The target is a bacterial dTDP-4-dehydrorhamnose 3,5-epimerase: MSKLVPKIISGGNYTDKRGQLEFYNEFNMSPIKRVYFTTHFDTNVTRAWQGHSIESRWFNCVKGSFIVKLVEIDDWENPSDNLKVYEYELSANKQEILYIPNGFANGFKALENNAKLMIMSNYGFNEIENDQIRFDQNNWAKWDKN

The starting binder was an antibody Fv: VH: QVQLQESGPGLVKPSETLSLTCTVSGFKIENHRWHWVRQAPGKGLEWLGVINPDGRTKYNTPFTSRLTISVDTSKNQFSLKLSSVTAADTAVYYCARLHVMYFSHWGQGTLVTVSS VL: EIVLTQSPDFQSVTPKEKVTITCRASQSVDSVLHWYQQKPDQSPKLLIKHASTPASGIPSRFSGSGSGTDFTLTINSLEAEDAATYYCQQSLSSKVTFGQGTKLEIK

Predicted complex (target, then binder):
């Protein structure tokens, strides 16, 4: 079986004198069962690390920008100290959806005040409560002096 | 090295409250999901409930009115109270840690008998 | 509530035989189904996690398969120490449930 890795699902836009249409025609939405939004009022808040062993996530920045860091967990009980860190900058100015497969921990931090992130999951509300595994924010990566 | 250890009275009178404590070493209690599971003599495993890191609890439906699970972070312990017990509550009681959707650690179990 | 129904309830088996135990869920649990072994007077021991992944230290004769509602635990060449009761368990729902158990005895 092919190994699932994080990837960017690219969209596009069309602009005319009335405004802009932004679209994600390559995004397969059939797995999506939940969508919600989180707003960071300033750039001092870090949310890391949130692990999901069976849940997949899709992130899209709808206002401002975020730095998102991902690690693939090698041992959920005792993860290595030196896991590879995948980094993505998501911006409302780009039509990009970050796919995060199961087996990863994620963290993110706003790069602008009042940034808003859309979060989608392949599990519905109240279906996957047990698949939120926390790891210490200081593992694997630095978050620039919260 | 992780250990879970149940403690409490092995005999409880009918109509009284069954009270057990699970002492945890090797993990900070506030960082994990802690469960109680019981097994009546000769019967299967029965899930009772959980306390989550945020302090929220969820109980198996038959026990919603009688069961309380709580945490004492200063002692690194979590506890079970089951009120109004009857002989049907006689069982081995296990504390357990749920991690990555499965029970990764179990206590050794303690038998509680409900009898006059 | 997600009900897990195991089959058979009891089986008398001969060493070196292949043994199959099934677990059927009343609704899909995706791959969030786990198998435990319990010997008399002992706590349950994790055998298989997430339908098909053996736990650390589990002999290779144990394997699991399935997804959705139908799951199977297989012991490919039974050994005497495998006499025990086996449980499936799901935790996709926040209310955890176990199967009723399958007891294996050695002939």

Binder residues carry H: (heavy chain) or L: (light chain), target residues have no prefix, and numbering is sequential along each chain. Every structure and outcome described here was predicted by computation, not measured.

The site centred on a target loop from Tyr123 to Gln132 and the strand that follows it, with Ile54, Trp76 and Glu77 alongside. Both antibody chains converged on Asn130. CDR-H3 also reached Trp76 and Glu77, while the light chain covered Tyr123.

Round 1 changed H:Ser104 to Asp and L:Ser93 to Tyr. The heavy-chain serine had grazed Glu77, the other Glu127 and Asn130. The pair ranked better and became the running best. L:Tyr93 lay against Glu127 and hydrogen-bonded to Asn130 through its backbone, while neighbouring L:Leu92 gained a backbone bond with Ile128. H:Asp104 made no steady contact, which points to the light chain, though neither substitution was tested alone.

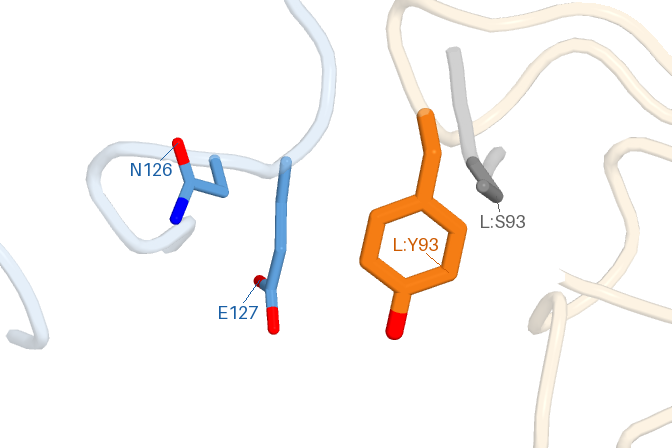
L:Ser93 to Tyr near Asn126 and Glu127, with the old side chain gray, the new one orange and target residues blue. Each close-up shows one of several predicted models, with close polar atoms joined by dashes; only those that persist from model to model count as bonds in the text.

Round 2 tried H:Arg33 to Lys and H:Met101 to Thr. The arginine had bonded to the backbone of Glu129 and Gln132, and the methionine had rested against Ile54, Asn130 and Asp131. By the model, this variant was far less likely to bind. It had no reliable placement, so the cause is uncertain, but both shorter side chains may have fallen short of their partners.

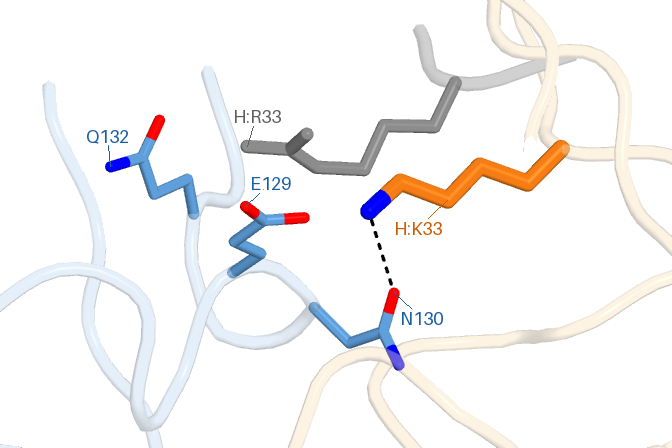
H:Arg33 to Lys, with Glu129, Asn130 and Gln132.

Round 3 combined H:Leu98 to Val with L:Ser91 to Asp. Both original residues met Asn130, the leucine by packing and the serine through its backbone. The design ranked far worse, and no convincing complex emerged. A carboxylate may be costly to bury beside this already acidic loop.

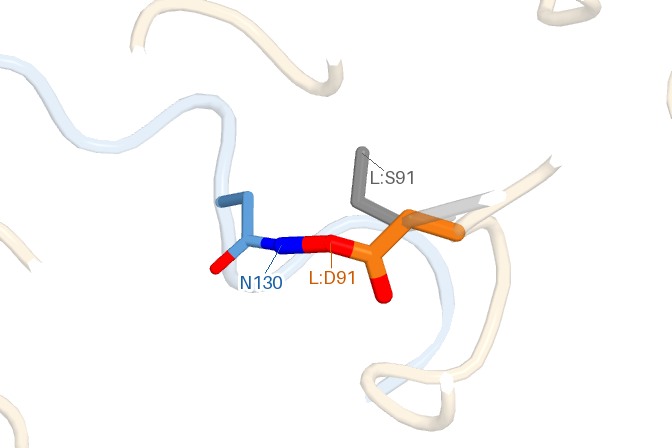
L:Ser91 to Asp beside Asn130.

Round 4 changed only H:Asp54 to Glu, at a position just within reach of Arg134. The ranking hardly moved, and the aspartate stayed. The longer side chain formed a salt bridge with Arg134, and H:Lys28 gained one with Asp136. Such pairs may barely repay the cost of shedding water.

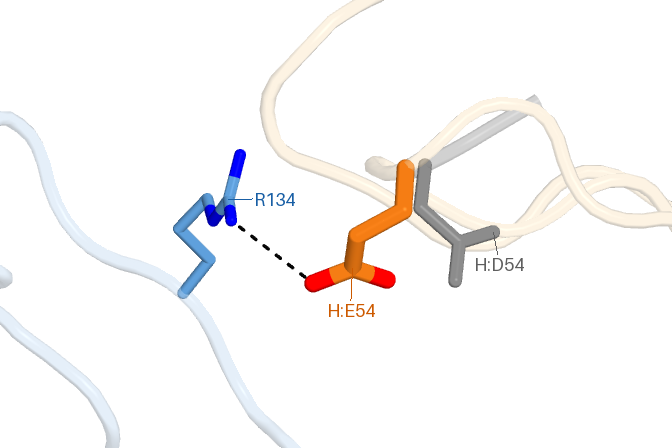
H:Asp54 to Glu beside Arg134.

Round 5 introduced L:Ser91 to Asp and L:Leu92 to Asp. The serine had bonded to Asn130, and the leucine had covered Tyr123 and Ile128. Together they were expected to hurt greatly. The model found no dependable binding arrangement, plausibly because a hydrophobic contact gave way to two negative charges near Glu127 and Glu129.

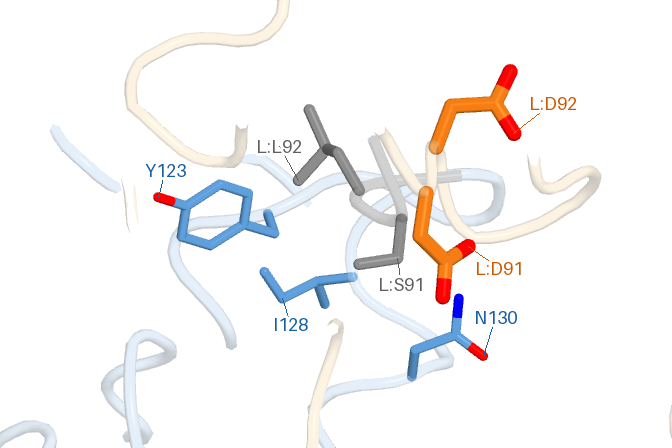
L:Leu92 to Asp and L:Ser91 to Asp, overlaid on the earlier pose with Tyr123, Ile128 and Asn130.

Round 6 made three substitutions: H:Leu98 to Ile, H:Met101 to Ile and H:Tyr102 to Met. The first two positions had packed around Asn130, and the tyrosine had hydrogen-bonded to Glu77. The variant ranked worse and could not be placed with confidence. Losing the flexible methionine or the tyrosine hydroxyl could be responsible.

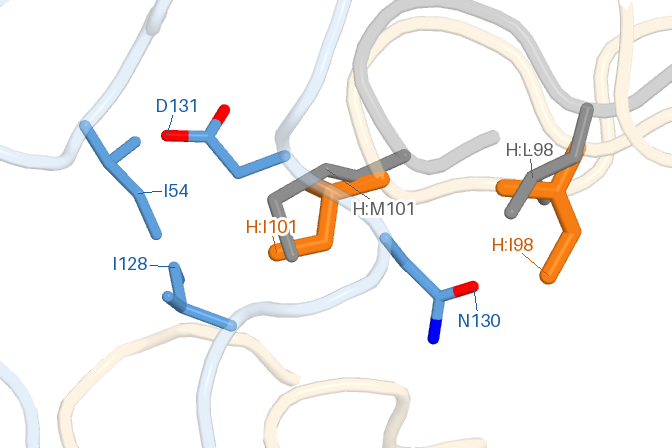
H:Met101 to Ile and H:Leu98 to Ile, with Ile54, Ile128, Asn130 and Asp131.

Round 7 changed L:Leu92 to Phe, where the leucine lay against Tyr123 and Ile128. The result ranked far better and became the running best. Phenylalanine kept both contacts and the backbone bond with Ile128, and took over the packing on Glu127 from L:Tyr93. Its broad ring probably covered this patch more fully.

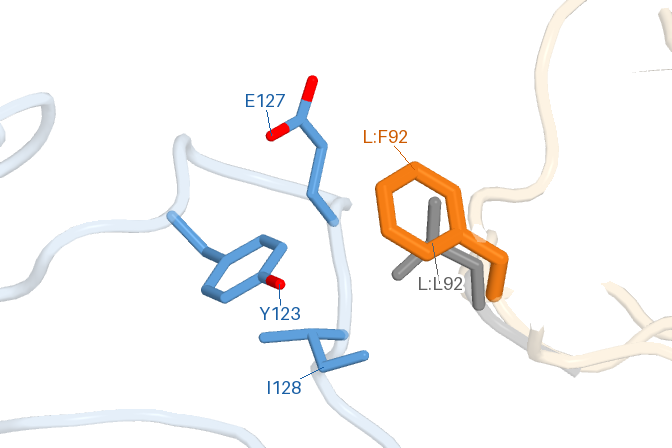
L:Leu92 to Phe among Tyr123, Glu127 and Ile128.

Round 8 paired H:Arg33 to Lys with L:Ser91 to Met, replacing residues bonded to the Glu129 backbone and to Asn130, respectively. The model judged binding less likely. Lysine bonded to the backbone of Asn130 and Gln132, and methionine leaned on Asn130, but L:Tyr93 lost its bond to Asn130 and H:Tyr102 its bond to Glu77. The added bulk at L:91 may have shifted the loops.

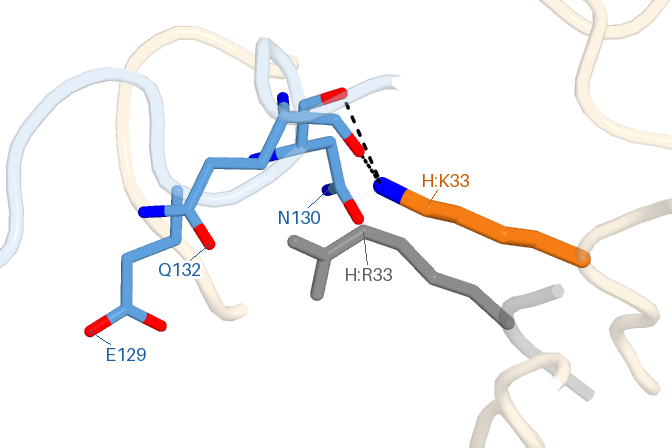
H:Arg33 to Lys near Glu129, Asn130 and Gln132.

Round 9 tested H:Val100 to Ile, at a contact with Trp76, together with L:Ser91 to Asp, at the bond to Asn130. This ranked worse. Isoleucine additionally reached Ile133 and aspartate bonded to Asn130, yet H:Arg33 and H:His99 lost their bonds to the target backbone. The new contacts apparently did not offset those losses or the added charge.

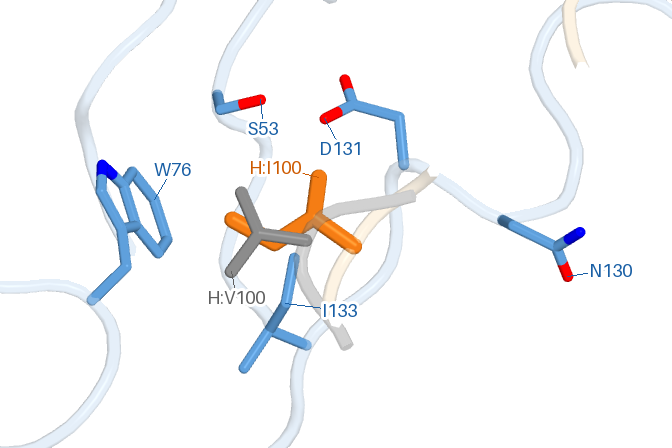
H:Val100 to Ile, with Ser53, Trp76 and Ile133.

Round 10 returned to H:Asp54 to Glu, now with L:Phe92 present and the aspartate still only brushing Arg134. It was expected to make little difference and was not kept. The salt bridge formed again, suggesting that this charge pair contributes little.

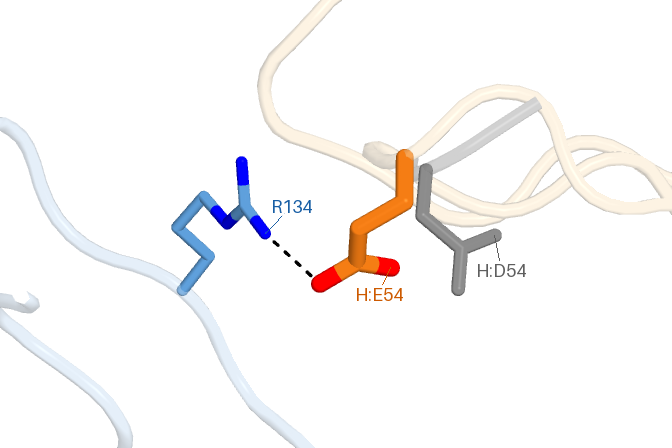
H:Asp54 to Glu next to Arg134.

Round 11 changed H:His99 to Leu. The histidine had touched Glu77 and bonded to the Trp76 backbone. The variant ranked about level, leaving the running best unchanged. Leucine kept the Glu77 contact without the hydrogen bond, so that bond seemed dispensable.

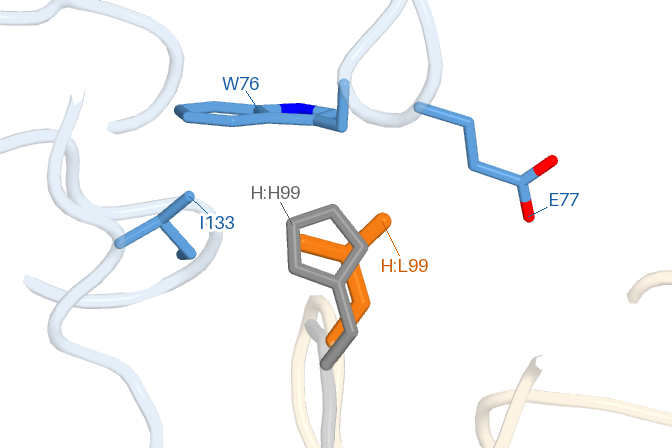
H:His99 to Leu, with Trp76, Glu77 and Ile133.

Round 12 brought H:Pro53 to Arg and L:Ser91 to Gln. Proline had sat against Arg134, and serine had bonded to Asn130. Predicted binding became far less likely, with no trustworthy structure to inspect. Repulsion between the arginines and crowding at L:91 are both plausible causes.

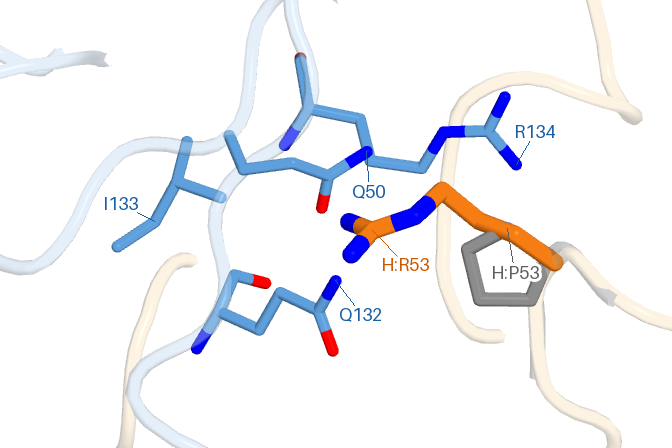
H:Pro53 to Arg, overlaid on the earlier pose with Gln132, Ile133 and Arg134.

Round 13 tried L:Val32 to Glu and L:Tyr93 to Trp. Valine had skimmed Ile54 and Ile128, while the tyrosine backbone bonded to Asn130. The pair ranked far worse, and its placement was uncertain. A charge beside two isoleucines may have been unfavourable, although the larger ring could also be to blame.

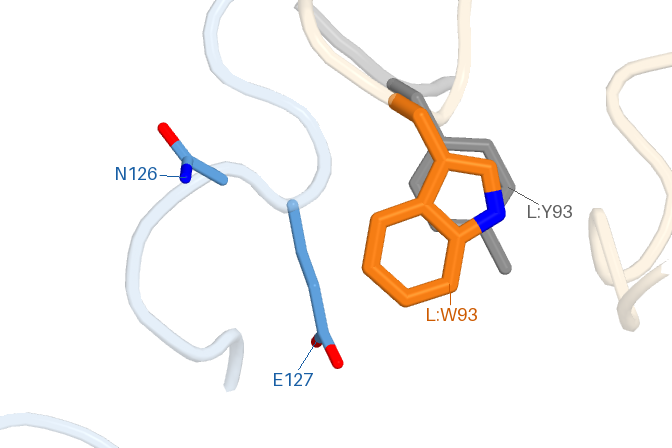
L:Tyr93 to Trp near Asn126 and Glu127.

Round 14 changed H:Asn31 to His and H:Arg33 to Asn. The former had scarcely reached Arg134, and the latter had bonded to the Glu129 backbone. These were expected to help and were carried forward. H:His31 formed a backbone-to-backbone bond with Arg134 and packed along Arg134, Phe135 and Asp136, while H:Asn33 bonded to the backbone of Asn130 and Gln132. This wider grip seemingly outweighed the bonds to Asn130 lost by L:Ser91 and L:Tyr93.

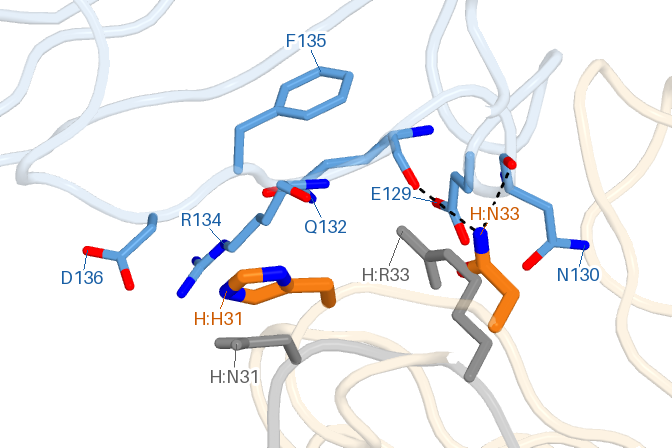
H:Asn31 to His and H:Arg33 to Asn, with Asn130, Gln132, Arg134, Phe135 and Asp136.

Round 15 tested L:Val32 to Phe, at the faint contact with Ile54 and Ile128. By the model, binding was about as likely as before, so valine remained. The ring packed against both isoleucines, and H:His35 and H:Asn52 gained bonds to Asn130. However, H:Arg56 came close to the target's Arg34, and repulsion may have cancelled the gains.

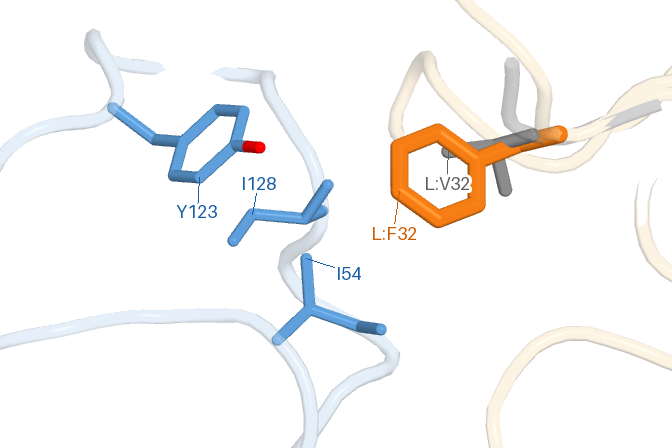
L:Val32 to Phe among Ile54, Tyr123 and Ile128.

Round 16 combined H:Lys58 to Arg with H:His99 to Leu. Lysine had lightly touched Asn126 and Glu129, and histidine now rested on Trp76 and Ile133. The combination ranked worse. Arginine formed a salt bridge with Glu129 and bonded to Asn130, while leucine met Glu77 and Ile133. H:His31 and H:Asn33 each lost a bond to the target backbone, which may explain the decline.

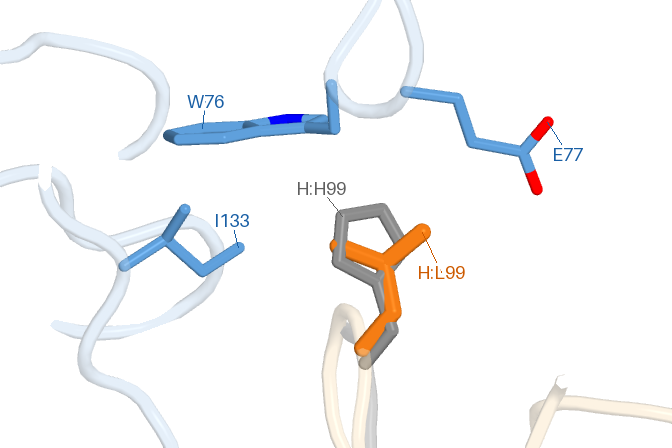
H:His99 to Leu near Trp76, Glu77 and Ile133.

Round 17 applied H:Lys58 to Arg and H:His99 to Leu to the same running best, adding H:Leu98 to Ile at a contact with Asn130. This design ranked better and was kept. H:Arg58 engaged Asn126 and Glu129, H:Leu99 touched Trp76, Glu77 and Ile133, and H:Ile98 stayed against Asn130. The CDR-H1 bonds survived, H:His35 and H:Asn52 bonded to Asn130, and H:His105 bonded to Glu77. Only the isoleucine distinguished this from round 16, so its branching probably seated the loop better in this setting, though it had not rescued the combination in round 6.

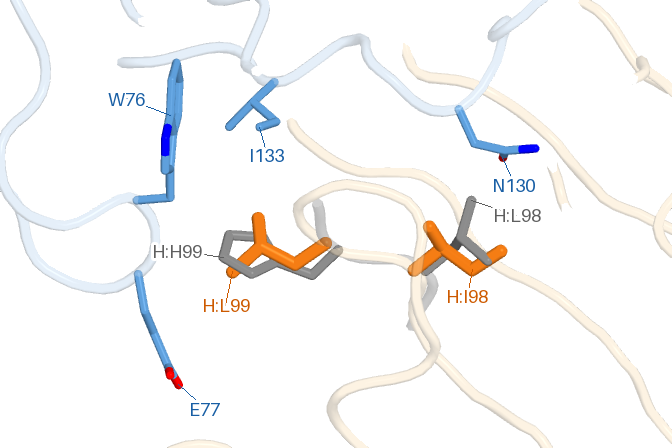
H:His99 to Leu and H:Leu98 to Ile, with Trp76, Glu77, Asn130 and Ile133.

The overall best design came from round 17 and also carried the substitutions of rounds 1, 7 and 14. It ranked far better than the start, with a confidently predicted interface: VH: QVQLQESGPGLVKPSETLSLTCTVSGFKIEHHNWHWVRQAPGKGLEWLGVINPDGRTRYNTPFTSRLTISVDTSKNQFSLKLSSVTAADTAVYYCARILVMYFDHWGQGTLVTVSS VL: EIVLTQSPDFQSVTPKEKVTITCRASQSVDSVLHWYQQKPDQSPKLLIKHASTPASGIPSRFSGSGSGTDFTLTINSLEAEDAATYYCQQSFYSKVTFGQGTKLEIK

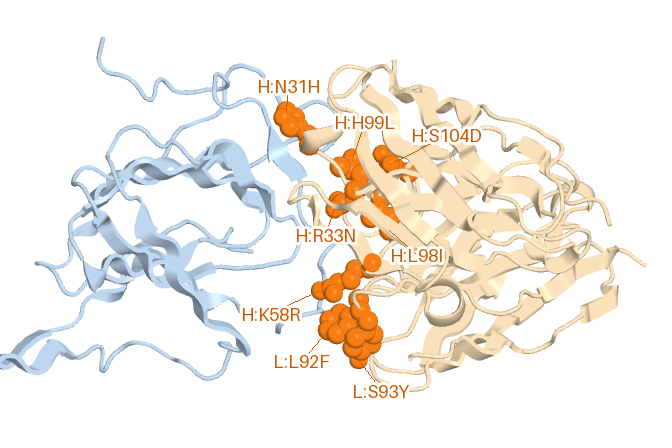
The final complex, with the target pale blue, the binder pale orange and side chains that differ from the start as orange spheres.

Against this target, the predictions most clearly favour an aromatic ring at L:92, where phenylalanine covered Tyr123, Glu127 and Ile128. They also favour H:His31 with H:Asn33, polar residues that bond to the target backbone from Asn130 to Arg134. In CDR-H3, they support hydrophobic packing by H:Ile98, H:Leu99, H:Val100 and H:Met101 across Asn130 and Trp76. Arginines at H:56, H:58 and H:97 complement Glu129 and Glu77, although H:Arg58 and H:Leu99 helped only alongside H:Ile98.

The predictions also favour leaving a small serine at L:91, since every variant that replaced it ranked lower, albeit always with a second substitution. With the same caveat, they argue against acids at L:32 and L:92, arginine at H:53, lysine at H:33 and shorter, branched residues at H:101. Extra contacts alone were not enough: neither a salt bridge from H:54 nor a larger ring at L:32 improved predicted binding.